The binder covered a largely helical surface of Csm2, a Cms protein of a Chloroflexota CRISPR system, where charged and hydrophobic side chains lay beside short loops. All structures and binding effects described here were computed, not measured.

Target: MKMANAQPFDLQQIDRIIREGHPETLVEVSRELGERLARGGLTTHQLRNLYGEIRRIMMEVEQAEAEASGGSSKLSPRVWWRILLLKPRMAYQASRIQRRDNPMLLLKEVLERAIDQIQEDSKRFHRFVDFVEAILAYHRYYQEGRQG

Starting antibody Fv: VH: EVKLHQSGAELVNPGASVKISCKAPGYLFGTSPTEWVKQRPGHGLEWIGEIQPSTNVTNYNEKFKDKATFTADTSSNTAYMQLSSLTSDDSAVYYCAKDNFVYWGQGTTVTVSS VL: DIELTQSPSSMYASLGERVTITCKASQDIEDQVNWFQQKPGKSPKTLIYHADWLMDGVPSRFSGSGSGQDYSLIISSLEFEDMGIYYCLQSDLYPVTFGGGTKLELK

Predicted complex (target, then binder):
């Protein structure tokens, strides 16, 4: 069954993904967003540039987790600083599209809400990365499905 | 199916104001601008402007910037357009649209009596 | 403002006929063209998004094509339910503008 899932998401559903760790919401929202971004013409290259920085941050988080005793889920101030800097990076990427129809702006609004919910918690950052990866996966699915 | 619901028809006196509402599903309300469009016989369709509810950023067609005012209420997922100083030229069907004109409301007929 | 010129302004066509409606923009609009259908007394129904993306629930006989300044809506085999007025719109630059419409009537 093709996604018959006109189930609406709202920005509060992003809180359920990041703060609450609700996997069904992650899948549903990432699918709907992925389709809207693909229909709006956002390229895989634009998404990959953002994801590259996210992946580098995740490697640093994973290394810190491997070195810790496992008692704390708090992100270091340096890591948290890098996560917050994703916001101006997205703003810069959105500004490069000087047209009214700007799908990067839609992505920016969603991901900024998601970042706000991380609140220096490494488990929530893992969920944020899962969410971005799911968006990328569905974006590619709809981009290629349109061809054929 | 996605439904945008607009407020009902209005019969109003010249010089008055009217406020039209457009309710959208939550996922659509906060993640796309609400667009407003005027349709009259002989004048085609005209874009009035838009409001992005998540930021309250507005963009008005210059033709309508002194006629229309947009607001949004995130608690009810409802956007509003107020038309002021009504004249017979304002008699029209007014549509809202969402998701870059993918979804359209049912329209609101405004009739300015003479 | 970007001017959209639709052609023809009206036409008669027979059931089963291939119908082509064109929309020419006064400048490059980067495929930011939607096509919608409006029946008398009804709200617009979007058929094609961004030049060639067929919307869910729209019959496969509809398609869109074009680039730059020149765009087309194609109905491969006309059906009775396709009568109505067809519009293009550009959403690339402010202000958003609309074509003048094409009235499609049964011959």
């Amino acid at each position: 069954m093709k996604m018959a899932n006109a189930q609406p998401f709202d920005l509060q559903q992003i809180d359920r993904i990041i703060r609450e760790g609700h996997p069904e919401t992650l899948v549903e929202v990432s699918r709907e967003l992925g389709e809207r971004l693909a229909r709006g013409g956002l390229t895989t290259h634009q998404l990959r540039n953002l994801y590259g920085e996210i992946r580098r941050i995740m490697m640093e988080v994973e290394q810190a987790e491997a070195e810790a005793s496992g008692g704390s889920s708090k992100l270091s101030p340096r890591v948290w600083w890098r996560i917050l800097l994703l916001k101006p990076r997205m703003a810069y990427q959105a500004s490069r599209i000087q047209r009214r129809d700007n799908p990067m702006l839609l992505l920016k609004e969603v991901l900024e809400r998601a970042i706000d919910q991380i609140q220096e918690d490494s488990k929530r950052f893992h969920r944020f990365v899962d969410f971005v990866e799911a968006i990328l996966a569905y974006h590619r699915y709809y981009q290629e499905g349109r061809q054929g | 199916e996605v439904k945008l619901h607009q407020s009902g028809a209005e019969l109003v006196n010249p010089g008055a104001s009217v406020k039209i509402s457009c309710k959208a599903p939550g996922y659509l309300f906060g993640t796309s601008p609400t667009e407003w469009v005027k349709q009259r016989p002989g004048h085609g369709l005209e874009w009035i402007g838009e409001i992005q509810p998540s930021t309250n950023v507005t963009n008005y067609n210059e033709k309508f910037k002194d006629k229309a005012t947009f607001t949004a209420d995130t608690s009810s997922n409802t956007a509003y357009m107020q038309l002021s100083s009504l004249t017979s030229d304002d008699s029209a069907v007014y549509y809202c649209a969402k998701d870059n004109f993918v979804y359209w409301g049912q329209g609101t007929t405004v009739t300015v009596s003479s | 403002d970007i001017e959209l010129t639709q052609s023809p302004s009206s036409m008669y066509a027979s059931l089963g006929e291939r119908v082509t409606i064109t929309c020419k923009a006064s400048q490059d609009i980067e495929d930011q063209v939607n096509w919608f259908q409006q029946k008398p007394g009804k709200s617009p129904k979007t058929l094609i998004y961004h030049a060639d993306w067929l919307m869910d629930g729209v019959p496969s006989r509809f398609s869109g094509s074009g680039s730059g300044q020149d765009y087309s809506l194609i109905i491969s085999s006309l059906e009775f339910e396709d009568m109505g007025i067809y519009y293009c719109l550009q959403s690339d630059l402010y202000p958003v503008t609309f074509g003048g419409g094409t009235k499609l009537e049964l011959k």

Numbering runs sequentially along each chain rather than by an antibody scheme. Binder residues are marked heavy or light, and unmarked residues belong to the target. The starting design, which the model could not place reliably, served as the first running best.

The first round tried heavy D99N, removing a CDR-H3 charge whose partners were unknown. If tested, it should come out behind the running best. Its placement was also uncertain, so no contact explained the result.

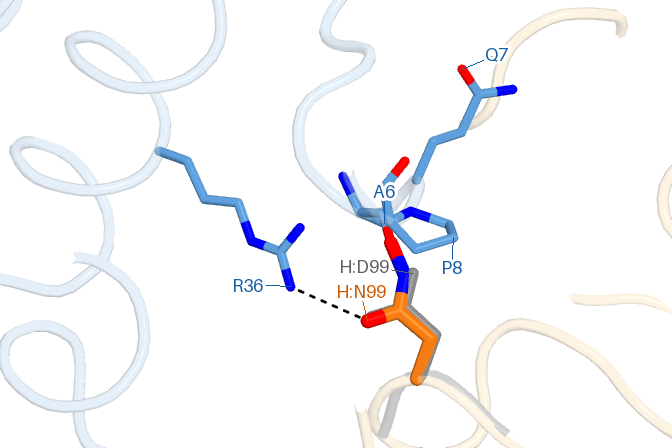
Heavy D99N near target P8 and R36, with the old binder laid onto the new pose, the old side chain gray, the new one orange and target residues blue. Only one of the repeated predictions is pictured each time, with dashes for its possible hydrogen bonds; the text counts only contacts that most of the models share.

Light M55D put an acid in place of a CDR-L2 methionine, again with no known contacts. The binder with this replacement was expected to bind less avidly than the running best. No dependable pose emerged to show why.

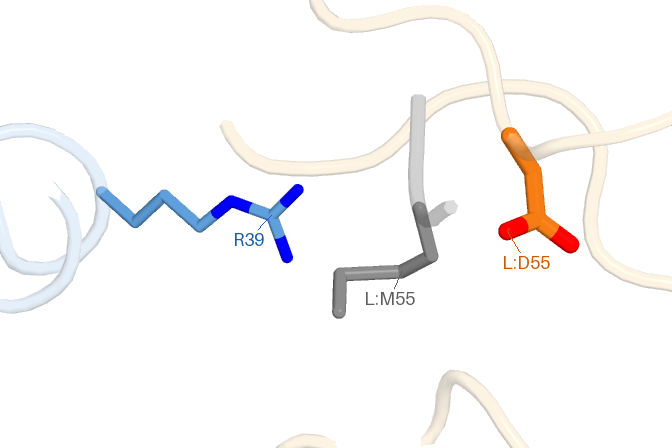
Light M55D with target R39.

Heavy P33K replaced a CDR-H1 proline, likewise unplaced. This variant was predicted to bind better and became the running best. A pose now emerged, with the lysine close to R100. Like charges repel, so that contact did not explain the gain.

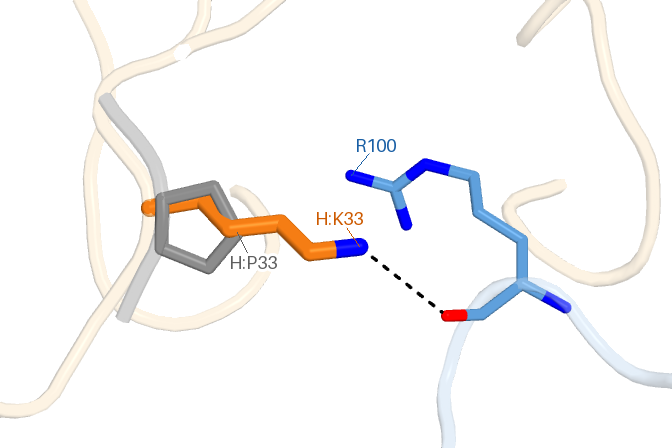
Heavy P33K with target R100.

The next round combined light D31N, W53F and D92L. Light D31 had no consistent partner, light W53 lay against A38, R39, Y142 and R146, and light D92 held R99 by a salt bridge and R100 by a backbone hydrogen bond. Together they decreased predicted affinity sharply. The pose became unreliable, perhaps because the smaller ring or the lost salt bridge weakened its anchoring.

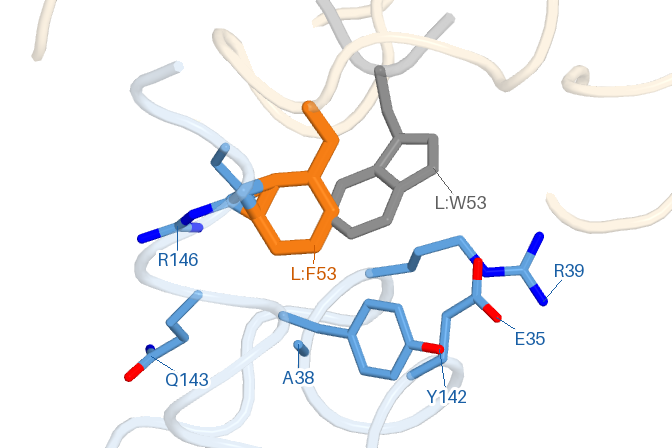
Light W53F with target A38, R39, Y142 and R146.

Heavy Y27R came with light S91E. The CDR-H1 tyrosine had rested on P8, F9 and D10, while the CDR-L3 serine grazed R100 and D101. Per the model, the pair probably lowered affinity. The pose was again uncertain, and neither new charge could be blamed alone.

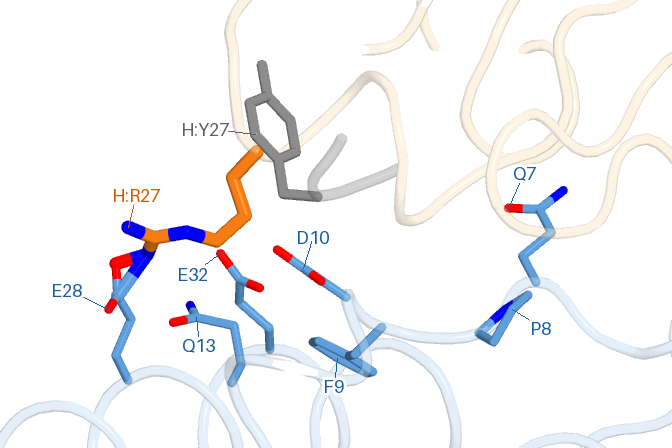
Heavy Y27R with target P8, F9 and D10.

Heavy T31L replaced a CDR-H1 threonine that touched F9 and L11 and hydrogen-bonded to R36. It was predicted to come out far ahead of the running best and was kept. The binder shifted: the leucine settled against D10, L106 and V110, its backbone bonding to D10, and heavy Y27 moved toward Q13, E28 and V29. Covering the hydrophobic patch at L106 and V110 probably drove the gain.

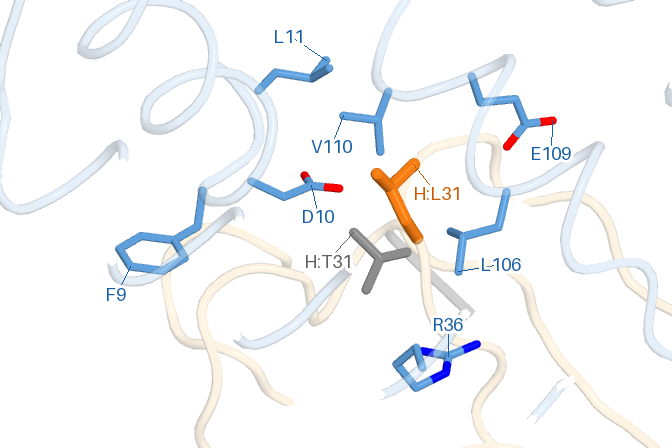
Heavy T31L with target D10, R36, L106 and V110.

Heavy L28F, heavy Q52K and light D92Y followed. Heavy L28 touched E32 and L33, heavy Q52 in CDR-H2 skimmed E109, and light D92 bonded to R100 through its backbone. The resulting binder was expected to bind more avidly, and all three were carried forward. The phenylalanine spread across V29, E32, L33, R36 and V110, and the lysine formed a salt bridge with E109. The tyrosine leaned on R99 while keeping the backbone bond. Better burial and charge pairing were both plausible causes, but no replacement was isolated.

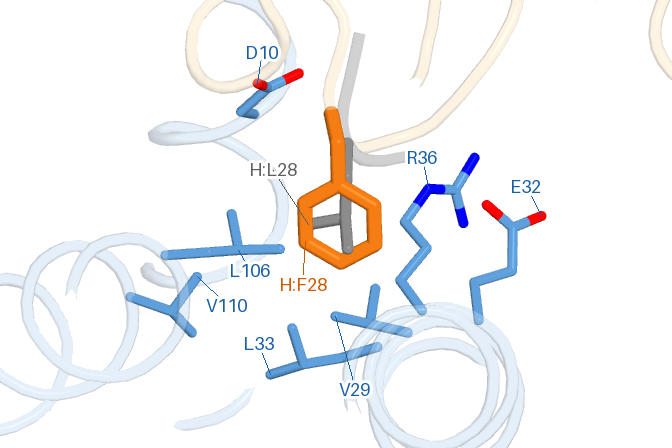
Heavy L28F with target V29, E32, L33, R36 and V110.

Heavy V102I enlarged a CDR-H3 valine lying against R39. The variant was predicted to bind about equally and was not kept. Isoleucine touched the same arginine, so its extra carbon apparently added little.

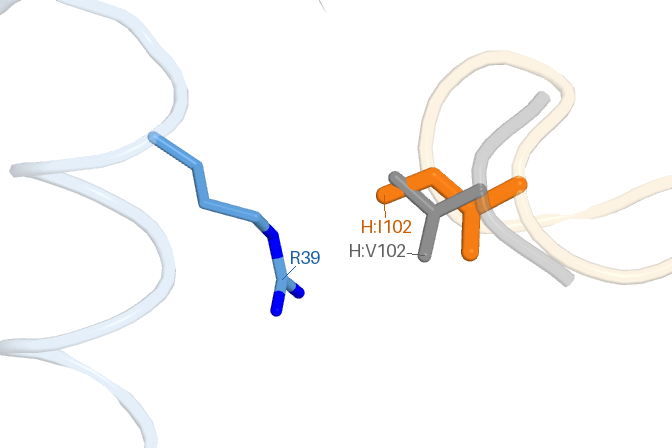
Heavy V102I with target R39.

Heavy Y27A, L31F and D99S were tried together. Heavy Y27 covered F9, Q13, E28, V29 and E32, heavy L31 touched L106 and E109, and heavy D99 formed salt bridges with R36 and R39. The combination greatly decreased computed affinity. Phenylalanine reached more residues, including L11 and I14, but alanine and serine scarcely met the target. The lost packing and salt bridges probably outweighed any benefit, though the larger ring may also have fitted poorly.

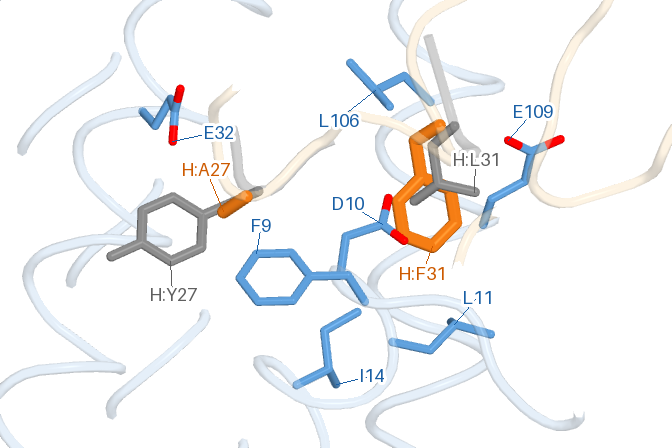
Heavy L31F and Y27A with target F9, L11, I14, E32 and L106.

Heavy V57K, at a CDR-H2 position with no lasting contact, was paired with light S91G, where the serine brushed R100 and D101. Per the model, they probably boosted affinity, and both joined the running best. The lysine found no steady partner, whereas the glycine backbone bonded to R100, and heavy S32 gained a bond to R36. Removing the serine side chain may have let the loop approach R100, although this was not tried alone.

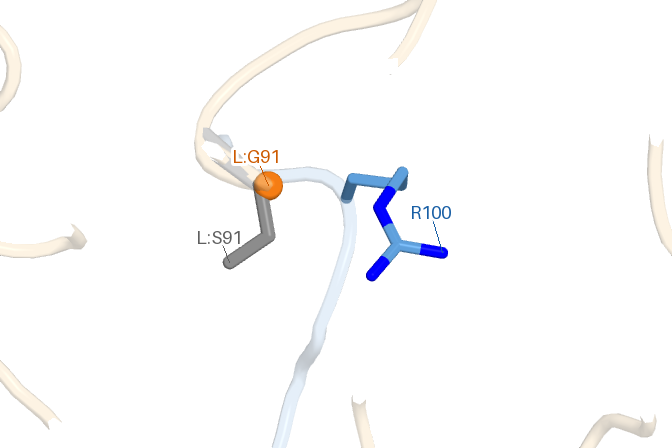
Light S91G with target R100.

Light L93F replaced a CDR-L3 leucine at the fringe of Q98, R99 and R100. If tested, it should come out level with the running best, which stayed unchanged. The ring made no consistent contact, suggesting that this side chain mattered little.

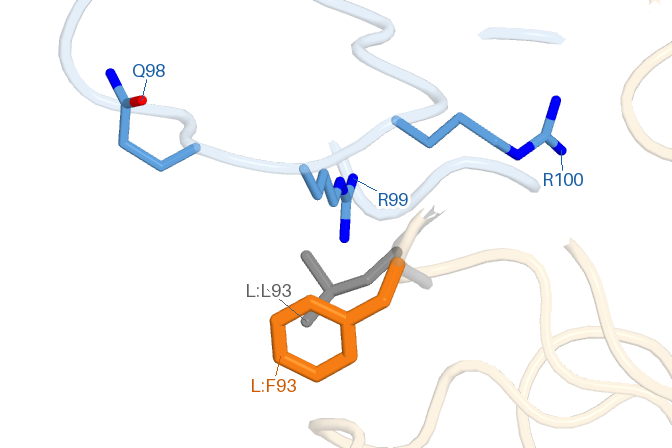
Light L93F with target Q98, R99 and R100.

Heavy Y27L exchanged the tyrosine, which covered its broad patch and now hydrogen-bonded to E28, for a smaller hydrophobe. This binder was expected to bind as avidly as the running best and was set aside. Leucine retained only F9 and E32, so partial coverage apparently sufficed.

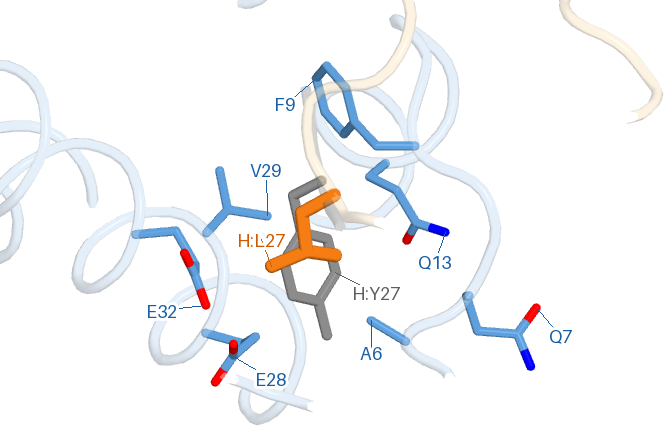
Heavy Y27L with target F9, E28 and E32.

Heavy Y27F removed only the hydroxyl that bonded to E28. The variant was also predicted to bind about equally, and tyrosine stayed. The ring still lay on Q13, E28, V29 and E32, implying that the hydrogen bond was dispensable.

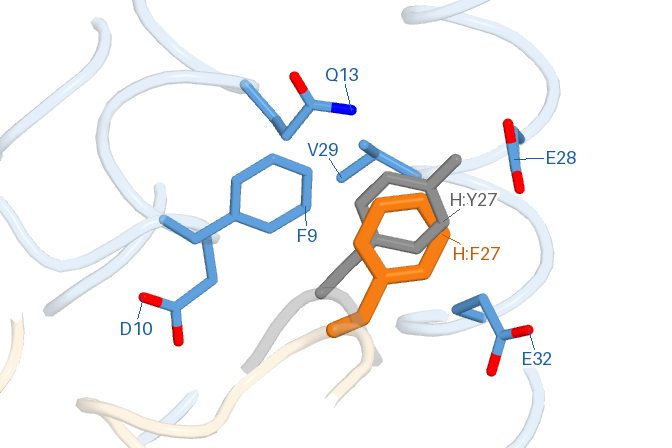
Heavy Y27F with target Q13, E28, V29 and E32.

Light H50Q came with light G91E. The CDR-L2 histidine touched G40 and bonded to the R39 backbone, while the glycine bonded to R100. The pair decreased predicted affinity steeply. Glutamine traded the R39 bond for bonds to R146. Glutamate formed a salt bridge with R100 but sat near the acidic D101, and heavy N100 lost its bond to R100. Repulsion or crowding may have cost more than the bridge earned, though the glutamine could have shared the blame.

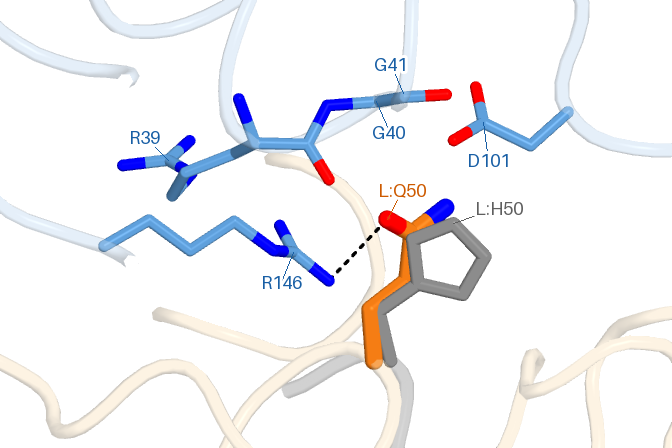
Light H50Q with target R39, G40 and R146.

Heavy G26Y added a ring where a CDR-H1 glycine had grazed F9 and E32. Per the model, it probably did not alter affinity, and it was dropped. The tyrosine touched and hydrogen-bonded to R36, but heavy S32 lost its own bond there, perhaps an even exchange.

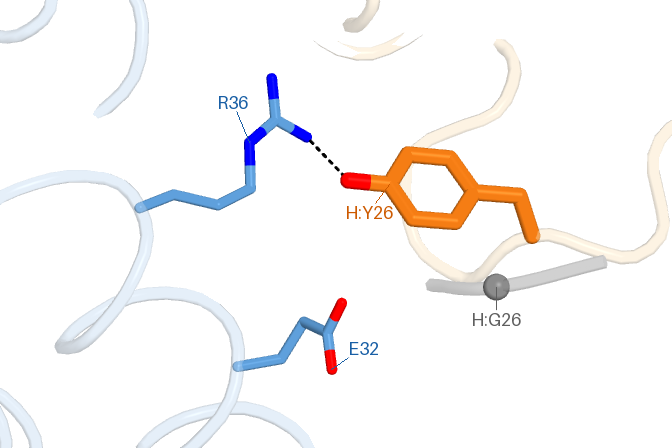
Heavy G26Y with target E32 and R36.

Heavy L31G stripped away the side chain resting on D10, L106 and E109. It was predicted to come out behind the running best. Glycine only skimmed F9 and E109, and the binder shifted, drawing heavy Y27 back toward D10. This supported the idea that the leucine had held the loop in place.

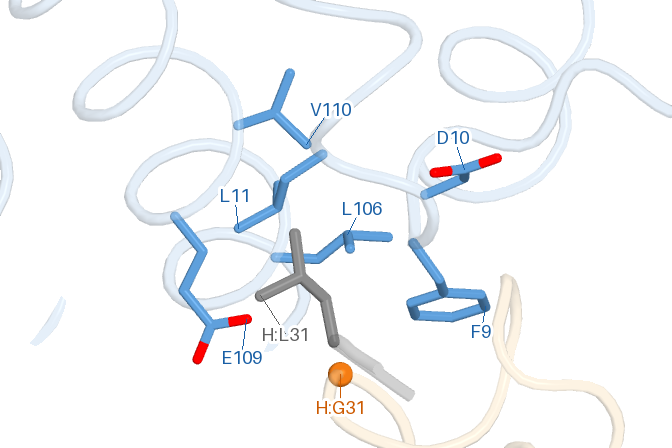
Heavy L31G with target D10, L106 and E109.

Heavy G30S was combined with two reversions, heavy K33P and K57V. Heavy G30 bonded to D10 through its backbone, heavy K33 bonded to the R100 backbone despite their like charges, and heavy K57 had no regular partner. This binder was expected to bind as avidly as the running best, which was retained. Serine added a second bond to D10, while proline and valine made no steady contacts. Either the lysines mattered little by then, or the serine offset their loss.

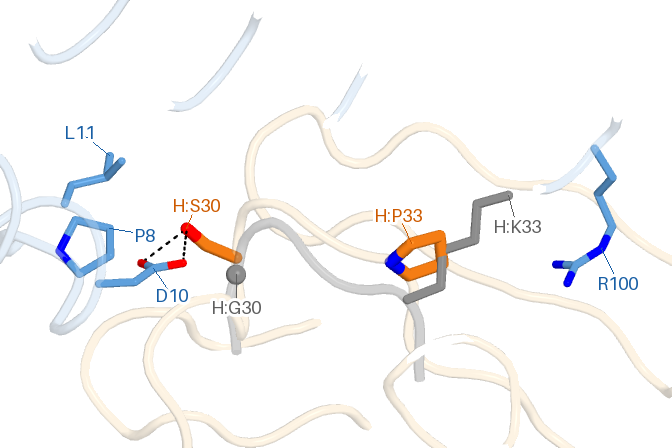
Heavy G30S and K33P with target D10 and R100.

The best design overall came from the tenth round and carried heavy L28F, T31L, P33K, Q52K and V57K with light S91G and D92Y. It had a confidently modelled interface and was predicted to bind far better than the start.

Final design: VH: EVKLHQSGAELVNPGASVKISCKAPGYFFGLSKTEWVKQRPGHGLEWIGEIKPSTNKTNYNEKFKDKATFTADTSSNTAYMQLSSLTSDDSAVYYCAKDNFVYWGQGTTVTVSS VL: DIELTQSPSSMYASLGERVTITCKASQDIEDQVNWFQQKPGKSPKTLIYHADWLMDGVPSRFSGSGSGQDYSLIISSLEFEDMGIYYCLQGYLYPVTFGGGTKLELK

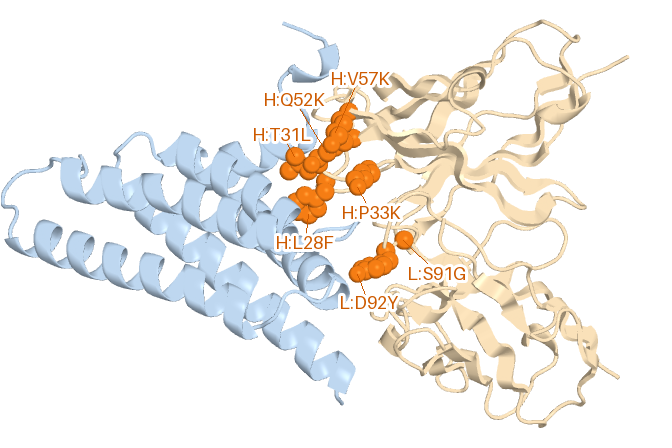
The whole final complex, with the target pale blue, the binder pale orange and side chains that differ from the start as orange spheres.

For this target, the predictions favored hydrophobic CDR-H1 side chains over V29, L33, L106 and V110. Leucine at heavy 31 had the clearest support, phenylalanine at heavy 28 belonged to an improving group, and heavy 27 accepted tyrosine, phenylalanine or leucine. The favored design also paired charges: heavy D99 with R36 and R39, heavy K52 with E109, light D52 with R146, and heavy E35 and E50 with R100, though only heavy D99 was ever replaced alone. On the light chain it kept tryptophan at 53 against A38, R39, Y142 and R146, histidine at 50 by the R39 backbone, glycine at 91 beside R100 and tyrosine at 92 on R99.

The predictions argued against emptying heavy 31, neutralizing heavy D99 or putting an acid at light 55. Arginine or alanine at heavy 27 and glutamate at light 91 were also suspect, though seen only in combinations. Extra bulk at heavy 26, heavy 102 or light 93 brought no predicted gain.